Q: How can a nanobody grip a site of helices and loops where greasy side chains lie among charged ones? It has to cover the former without stranding the latter away from water.

The target is the PRD domain protein EF_0829/AHA_3910 from Morganellaceae, possibly just one domain of it: MVKNNLEPMEVTKELLLTISDRLKEIGSYTTNIQQQMMESHVKAMVLRAKTGELLPAVDKSLFTDISLESMQLAEQIINMLPGLAIEEAWLLSVHFEIARANS

The starting nanobody is: QVKLQQSGGGLVQPGGSLRLSCAASESIDLTIRMGWYRQAPGNQRELVATIRFFGLTRYADSVKGRFTISRDNAKNTVYLQMNNLEPGDTAVYYCNLAYLWDSGELHDYWGQGTQVTVSS

Predicted structure:
């Protein structure tokens, strides 16, 4: 669990380093544009964790075809922050699955 | 704001074919699901076909083997090829995209609707 008193920028950097290491471990990578989109999403997620703002509800069935690897990584990342709903993992996993599809 | 522009409907005889198109104003690379739904007068909107960004397709039982959903990411367009049309396929057809924004928010966008009429 990343400490709640860190600045959002520092928390975001820590999560992105973890993501980068984990993507390398599974042989996945992002293109430049994919990386920019993922970084923006992680930053927004960190801010939601700090403010307590919730995402609108999403239909779980949209994510049934995401690989176990991508979903497990997403769950790992959201569990590094306090108070994030499981829906954050579902949405974040899309970026990891896109990265996985590149290889 | 994603806008969806539909085309390709019309009047056709039973056994005929039509191809519906749905062009998006934004890149569809981050669409989680693209789909076609239809609504006949007096009925609820029903699923016809969906395609995920991984290529996985699903079809309503009533259209399996006759309809094919596809996409062309370079043209930001999703298609529904409808073959061997029956009078029961008469409806307004709507395309839908579930689009993931860079904020991490998921938004649904709907096309304006395209009338398909199958009659002899």
């Amino acid at each position: 669990m990343v400490k709640n008193n860190l600045e959002p920028m520092e928390v975001t950097k820590e999560l992105l380093l973890t993501i980068s290491d984990r993507l390398k471990e599974i042989g996945s990578y992002t293109t430049n544009i994919q990386q920019q989109m993922m970084e923006s999403h992680v930053k927004a997620m960190v801010l939601r964790a700090k403010t307590g703002e919730l995402l609108p509800a999403v239909d779980k069935s949209l994510f049934t075809d995401i690989s176990l690897e991508s979903m497990q990584l997403a769950e790992q990342i959201i569990n590094m922050l306090p108070g994030l709903a499981i829906e954050e993992a579902w949405l974040l996993s899309v970026h990891f699955e896109i990265a996985r599809a590149n290889s | 704001q994603v806008k969806l522009q539909q085309s390709g409907g019309g009047l056709v005889q039973p056994g005929g074919s039509l191809r519906l198109s749905c062009a998006a104003s934004e890149s569809i690379d981050l669409t989680i699901r693209m789909g076609w739904y239809r609504q006949a007068p007096g009925n609820q909107r029903e699923l016809v076909a969906t395609i995920r960004f991984f290529g996985l397709t699903r079809y309503a039982d009533s259209v399996k083997g006759r309809f094919t959903i596809s996409r062309d990411n370079a043209k930001n367009t999703v298609y529904l090829q409808m073959n061997n049309l029956e009078p029961g396929d008469t409806a307004v057809y709507y395309c839908n995209l579930a689009y993931l924004w860079d904020s991490g928010e998921l938004h649904d966008y709907w096309g304006q609707g395209t009338q398909v009429t199958v009659s002899s």

A: Every structure here, and every verdict on binding, is a computed prediction that no measurement has checked. Numbering runs sequentially along each chain, without an antibody scheme, and all edits are in the binder.

Q: Might the mutant with Phe54 to His, Asp102 to His, Ser103 to Asp and Gly104 to Gln bind more poorly?

A: Yes, far poorer binding is expected. Originally, binder Phe54 lies against target Asp65, Ile66 and Glu97, while the binder's backbone at 102 and 103 hydrogen-bonds to target His41 and Arg48. The mutant cannot be placed reliably, so the cause is unclear.

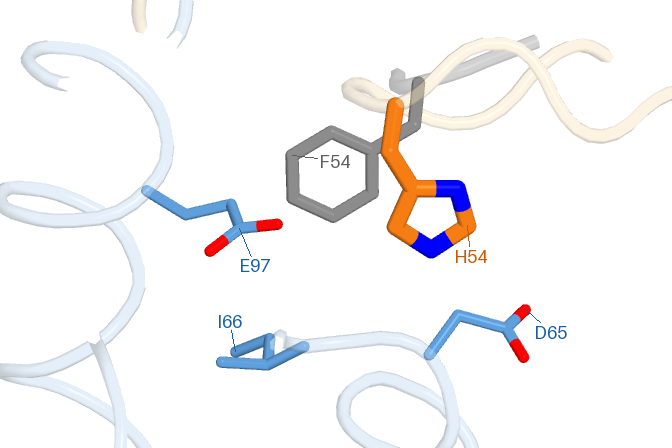
Phe54 to His near target Asp65, Ile66 and Glu97, with the old side chain gray, the new one orange and target residues blue. Only one of the repeated predictions is pictured each time, with dashes for its possible hydrogen bonds; the text follows the consensus of the predictions, so the two can differ.

Q: Would Ile32 to Tyr with Phe54 to Tyr be a gain or a loss?

A: A large predicted loss. Binder Ile32 normally nestles against target Leu62, Phe63 and Val94. Tyrosine may be too bulky there, but no dependable complex emerges to show it.

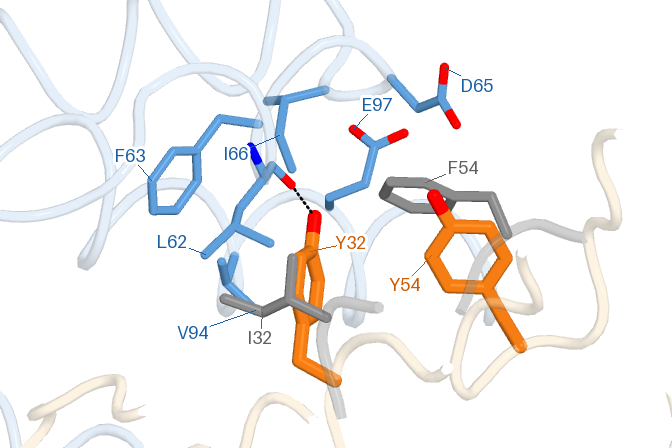
Ile32 to Tyr and Phe54 to Tyr, with target Leu62, Phe63, Asp65 and Glu97.

Q: Give me a call on Arg33 to Trp, Arg52 to Ile, Leu100 to Ile and Asp102 to Ser: keep, cut or indifferent?

A: Cut; modelled binding worsens sharply. Both binder arginines originally touch target Leu62, and binder Leu100 meets target His41, Leu91 and Val94. The mutant's position is too uncertain to tell which contacts survive.

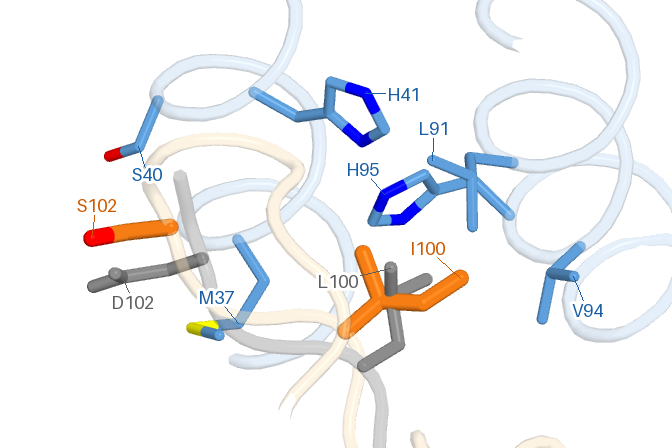
Leu100 to Ile and Asp102 to Ser, with target Met37, His41, Leu91 and Val94.

Q: True or false: Arg52 to Glu with Gly104 to Arg strengthens binding.

A: False; predicted binding is much weaker, with no trustworthy pose. Glutamate cannot donate the hydrogen bonds that binder Arg52 makes to the backbone of target Ser61 and Leu62. Binder Gly104 grazes target Arg48, which might repel an arginine.

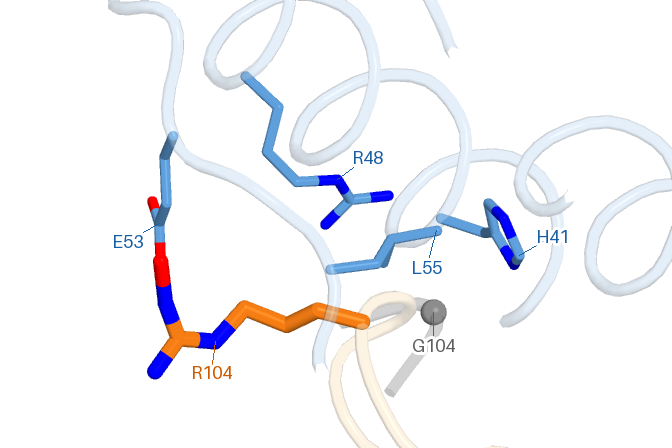
Gly104 to Arg, with target His41, Arg48, Glu53 and Leu55.

Q: Should I expect poorer binding from Leu30 to Trp, Ile32 to Asn, Arg52 to Ala and Gly104 to Asp?

A: Yes, much poorer in the prediction. Binder Leu30 rests on target Met37 and Ile98, and Ile32 also has nonpolar partners. Added bulk or polarity could spoil that fit, though the new contacts are unresolved. The start remains the running best.

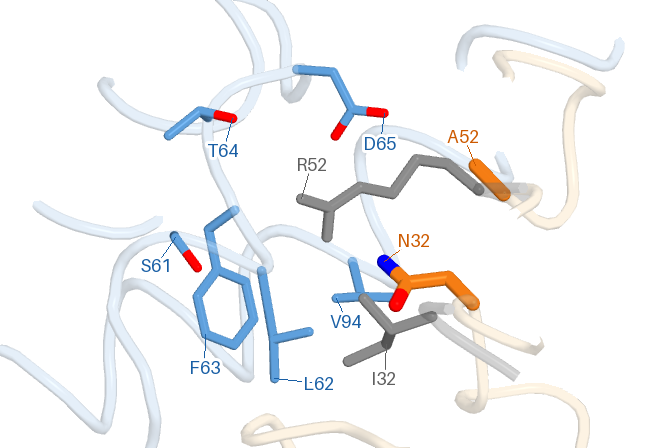
Ile32 to Asn and Arg52 to Ala, overlaid on the earlier design's pose, with target Ser61, Leu62, Phe63 and Val94.

Q: Is Phe54 to Leu with Ser103 to Asn a gain or a loss?

A: A predicted gain, and both edits join the running best. Binder Leu54 retains only target Glu97, and Asn103 preserves the backbone bond to target Arg48. Binder Glu105 picks up target Pro56, while binder Ile32 leaves target Leu62. These shifts do not clearly explain the gain.

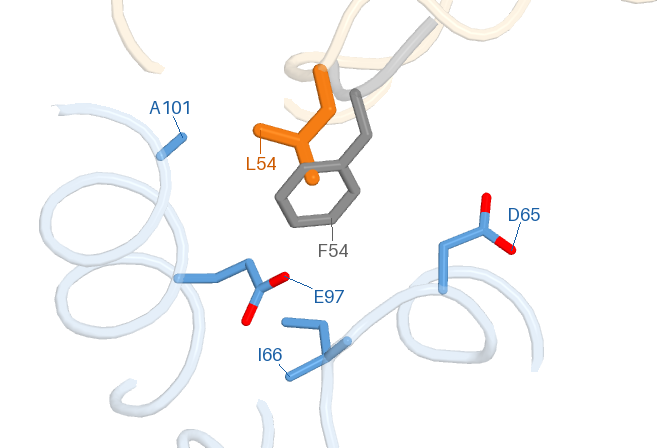
Phe54 to Leu, with target Asp65, Ile66, Glu97 and Ala101.

Q: Keep, cut or indifferent on Arg52 to Asn with Asp102 to Arg?

A: Keep both; computed binding improves greatly. In the running best, binder Arg52 contacts target Leu62 and forms a salt bridge with target Asp65. Asn52 instead hydrogen-bonds to that aspartate, binder Arg58 takes over the salt bridge, and binder Leu54 settles alongside. Binder Arg102 holds the backbone bond to target His41, though the one to Ser40 lapses. Better pairing around the aspartate may help, but neither edit is isolated.

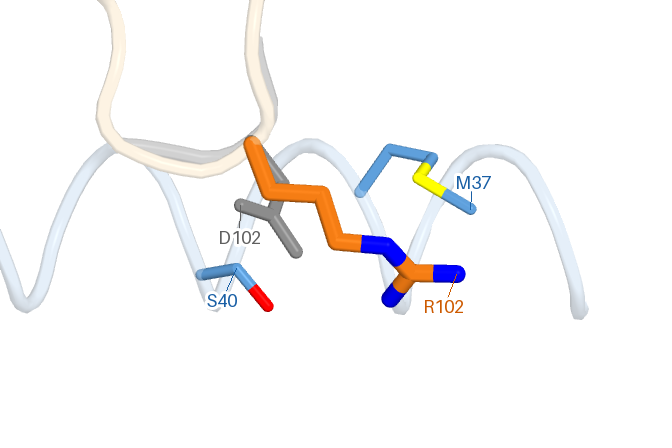
Asp102 to Arg, with target Met37 and Ser40.

Q: True or false: Trp101 to Leu with Glu105 to Leu tightens binding.

A: False; predicted binding is essentially unchanged, so neither is adopted here. Binder position 101 has no lasting contact either way. Leu105 removes a negative charge near target Glu53, but only skims target Pro56, and binder Leu106 loses target Val58 and Leu62. The effects may cancel.

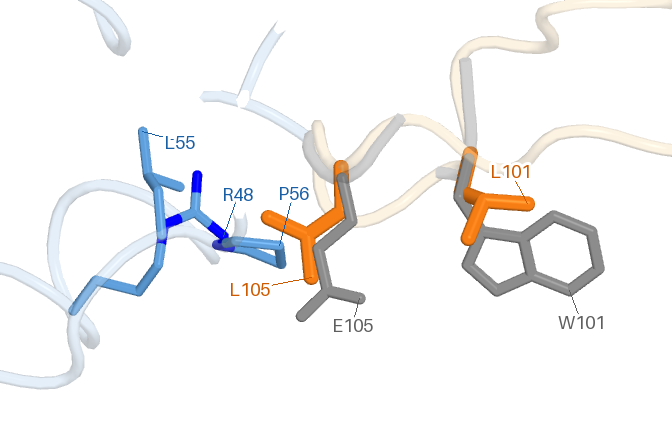
Glu105 to Leu and Trp101 to Leu, with target Arg48, Leu55 and Pro56.

Q: Might Arg102 to Gln with Asn103 to Glu weaken binding?

A: Yes, poorer binding is expected. The backbone bonds persist, and the new residues even add contacts with target Met37, Ser40 and Ala44, so contacts do not explain it. Perhaps a more negative loop suits this acidic target less well.

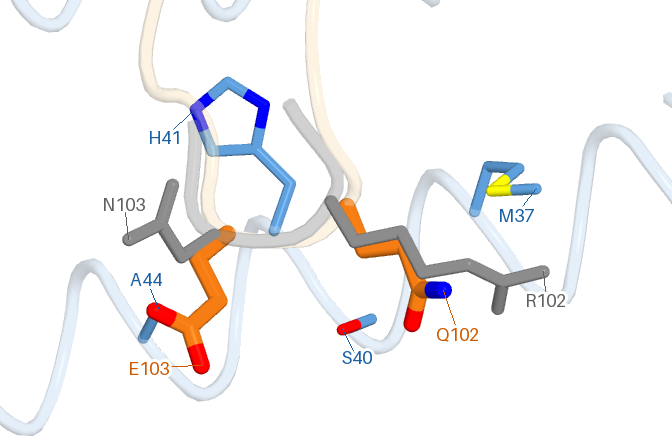
Arg102 to Gln and Asn103 to Glu, with target Met37, Ser40, His41 and Ala44.

Q: Gain or loss for Leu30 to Ile, Leu56 to Ile, Trp101 to Leu and Glu105 to Leu?

A: A modelled gain, and all four carry forward. Binder residue 30 moves from target Met37 to Val94 and Ile98, while 56 stays against target Asp65. Binder Leu100 adds target His41 and His95, although binder Ile32 gives up target Phe63 and Val94. The edits at 101 and 105 were neutral as a pair, so one or both isoleucines probably contribute.

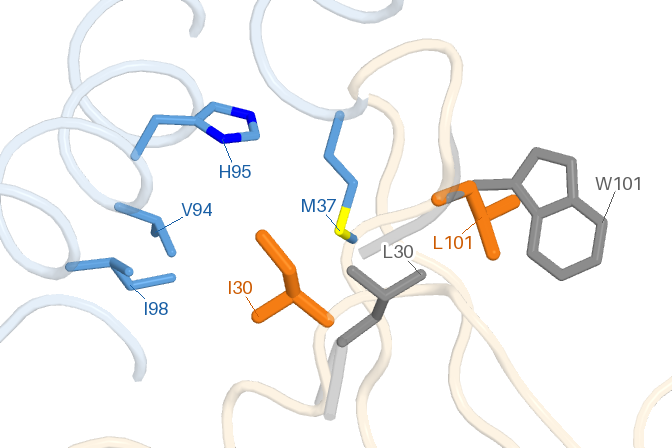
Leu30 to Ile and Trp101 to Leu, with target Met37, Val94, His95 and Ile98.

Q: What is your call on Ile30 to Gln, Asn52 to His, Phe53 to Ser and Leu100 to His?

A: Cut; predicted binding falls steeply. Binder Phe53 covers target Ile66, Val94, Glu97 and Ile98, and serine holds none of them. Gln30 shifts to target Met37, His52 loses the bond to target Asp65, and His100 releases target His41 and Leu91. Stripping nonpolar cover from the helix is a likely cost.

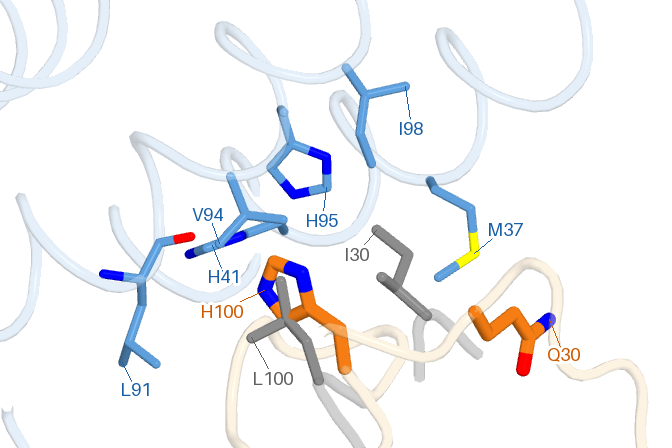
Leu100 to His and Ile30 to Gln, with target Met37, His41, Val94 and Ile98.

Q: True or false: Arg58 to Tyr with Leu105 to Phe improves binding.

A: False; computed binding is about level, and the running best stands. Binder Phe105 lies against target Arg48, Leu55 and Pro56, which leucine only brushes, but Tyr58 forfeits the salt bridge to target Asp65. One may offset the other.

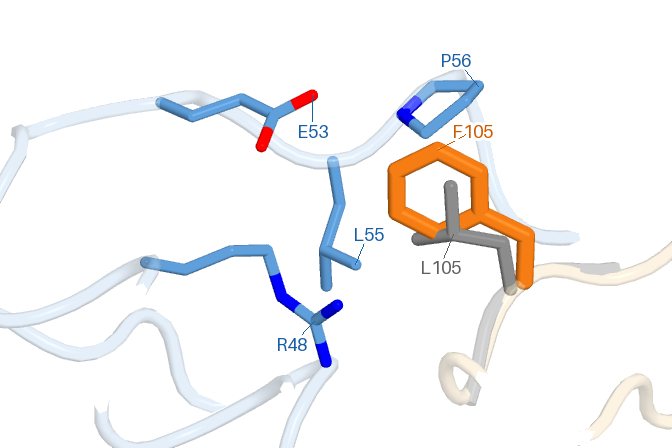
Leu105 to Phe, with target Arg48, Glu53, Leu55 and Pro56.

Q: Could the mutant with Arg33 to Ile and Leu54 to Trp bind less well?

A: Yes, it is expected to bind far less well. Binder Ile33 still touches target Leu62, but cannot reproduce arginine's salt bridge to target Asp59 or hydrogen bond to Ser61. Trp54 keeps target Glu97 and loses Asp65, and its bulk may explain why binder Phe53 leaves target Val94.

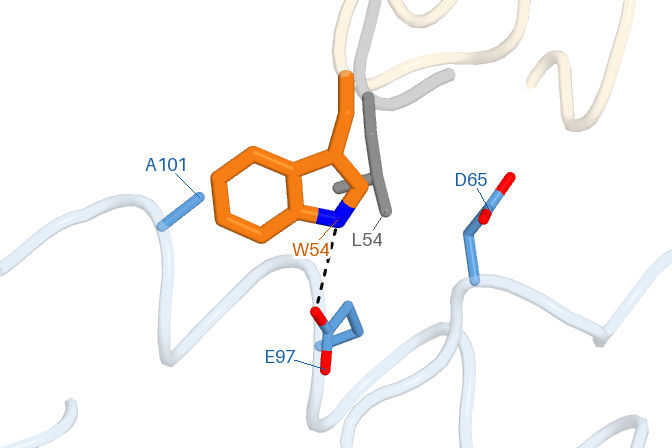
Leu54 to Trp, with target Asp65, Glu97 and Ala101.

Q: Would Asn103 to Ile with Gly104 to Leu bring a gain or a loss?

A: A large loss, as modelled. The binder's backbone bonds to target Ser40, His41 and Arg48 all disappear, and neither new side chain finds a firm contact. Glycine permits backbone shapes that other residues resist, so replacing it may distort this CDR3 loop.

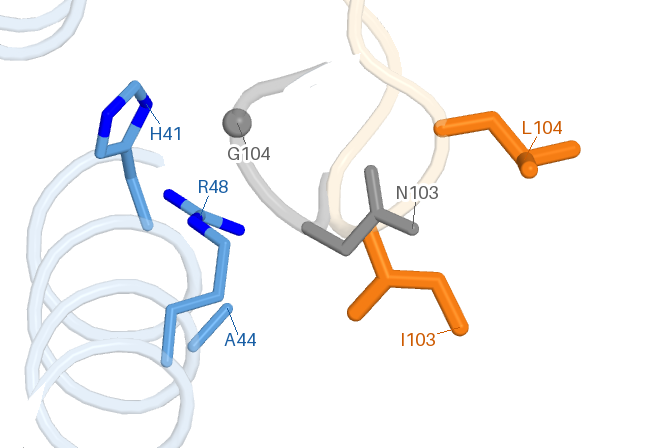
Asn103 to Ile and Gly104 to Leu, with target His41, Ala44 and Arg48.

Q: Keep, cut or indifferent for Ile32 to Val, Phe53 to Arg, Arg102 to Leu and Leu105 to Gln?

A: Cut; binding is predicted to be far worse. Binder Val32 and Leu102 retain their predecessors' contacts, and Gln105 touches target Pro56. However, Arg53 keeps only target Ile98, and binder Arg33 loses target Asp59 and Ser61. Trading the aromatic ring for a charge is a plausible cause.

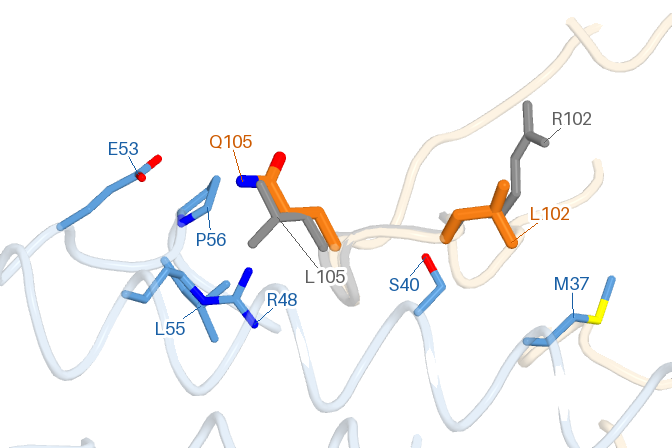
Arg102 to Leu and Leu105 to Gln, with target Met37, Ser40, Arg48 and Pro56.

Q: True or false: Arg33 to Thr with Gly104 to Tyr strengthens binding.

A: False; modelled binding gets much weaker. Binder Thr33 loses the polar links to target Asp59 and Ser61. Tyr104 reaches target Met37, Ser40, His41 and His95, but binder Leu100 loses target His41 and Leu91, suggesting that the ring displaces existing packing.

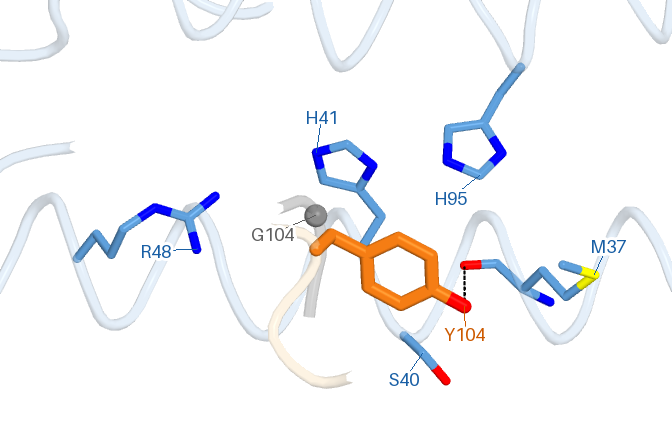
Gly104 to Tyr, with target Met37, Ser40, His41 and His95.

Q: Which design comes out best overall?

A: The one carrying Ile30, Asn52, Leu54, Ile56, Leu101, Arg102, Asn103 and Leu105. It is predicted to bind far better than the start, with a confidently modelled interface.

Its sequence is: QVKLQQSGGGLVQPGGSLRLSCAASESIDITIRMGWYRQAPGNQRELVATINFLGITRYADSVKGRFTISRDNAKNTVYLQMNNLEPGDTAVYYCNLAYLLRNGLLHDYWGQGTQVTVSS

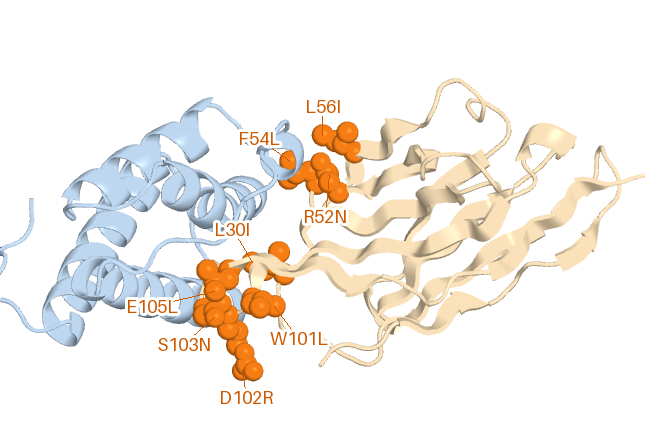
The whole final complex, with the target pale blue, the binder pale orange and side chains changed from the start as orange spheres.

Q: So what does this target want from a binder?

A: The predictions favor nonpolar cover for the target helix bearing Leu91, Val94 and Ile98, supplied by binder Ile30, aromatic Phe53 and Leu100. Binder Ile32 and Leu106 cover target Leu62, and medium aliphatic side chains fit at binder positions 54 and 56.

They also favor polar partners for the target's acids: binder Arg33 for Asp59, and binder Asn52 and Arg58 for Asp65. In CDR3, Arg102 and Asn103, followed by Gly104, offer their backbone to target Ser40, His41 and Arg48.

They argue against replacing binder Gly104 or Arg33, putting polar residues at 53, or making 102 and 103 more negative. Because every mutant combines edits, these preferences remain inferences.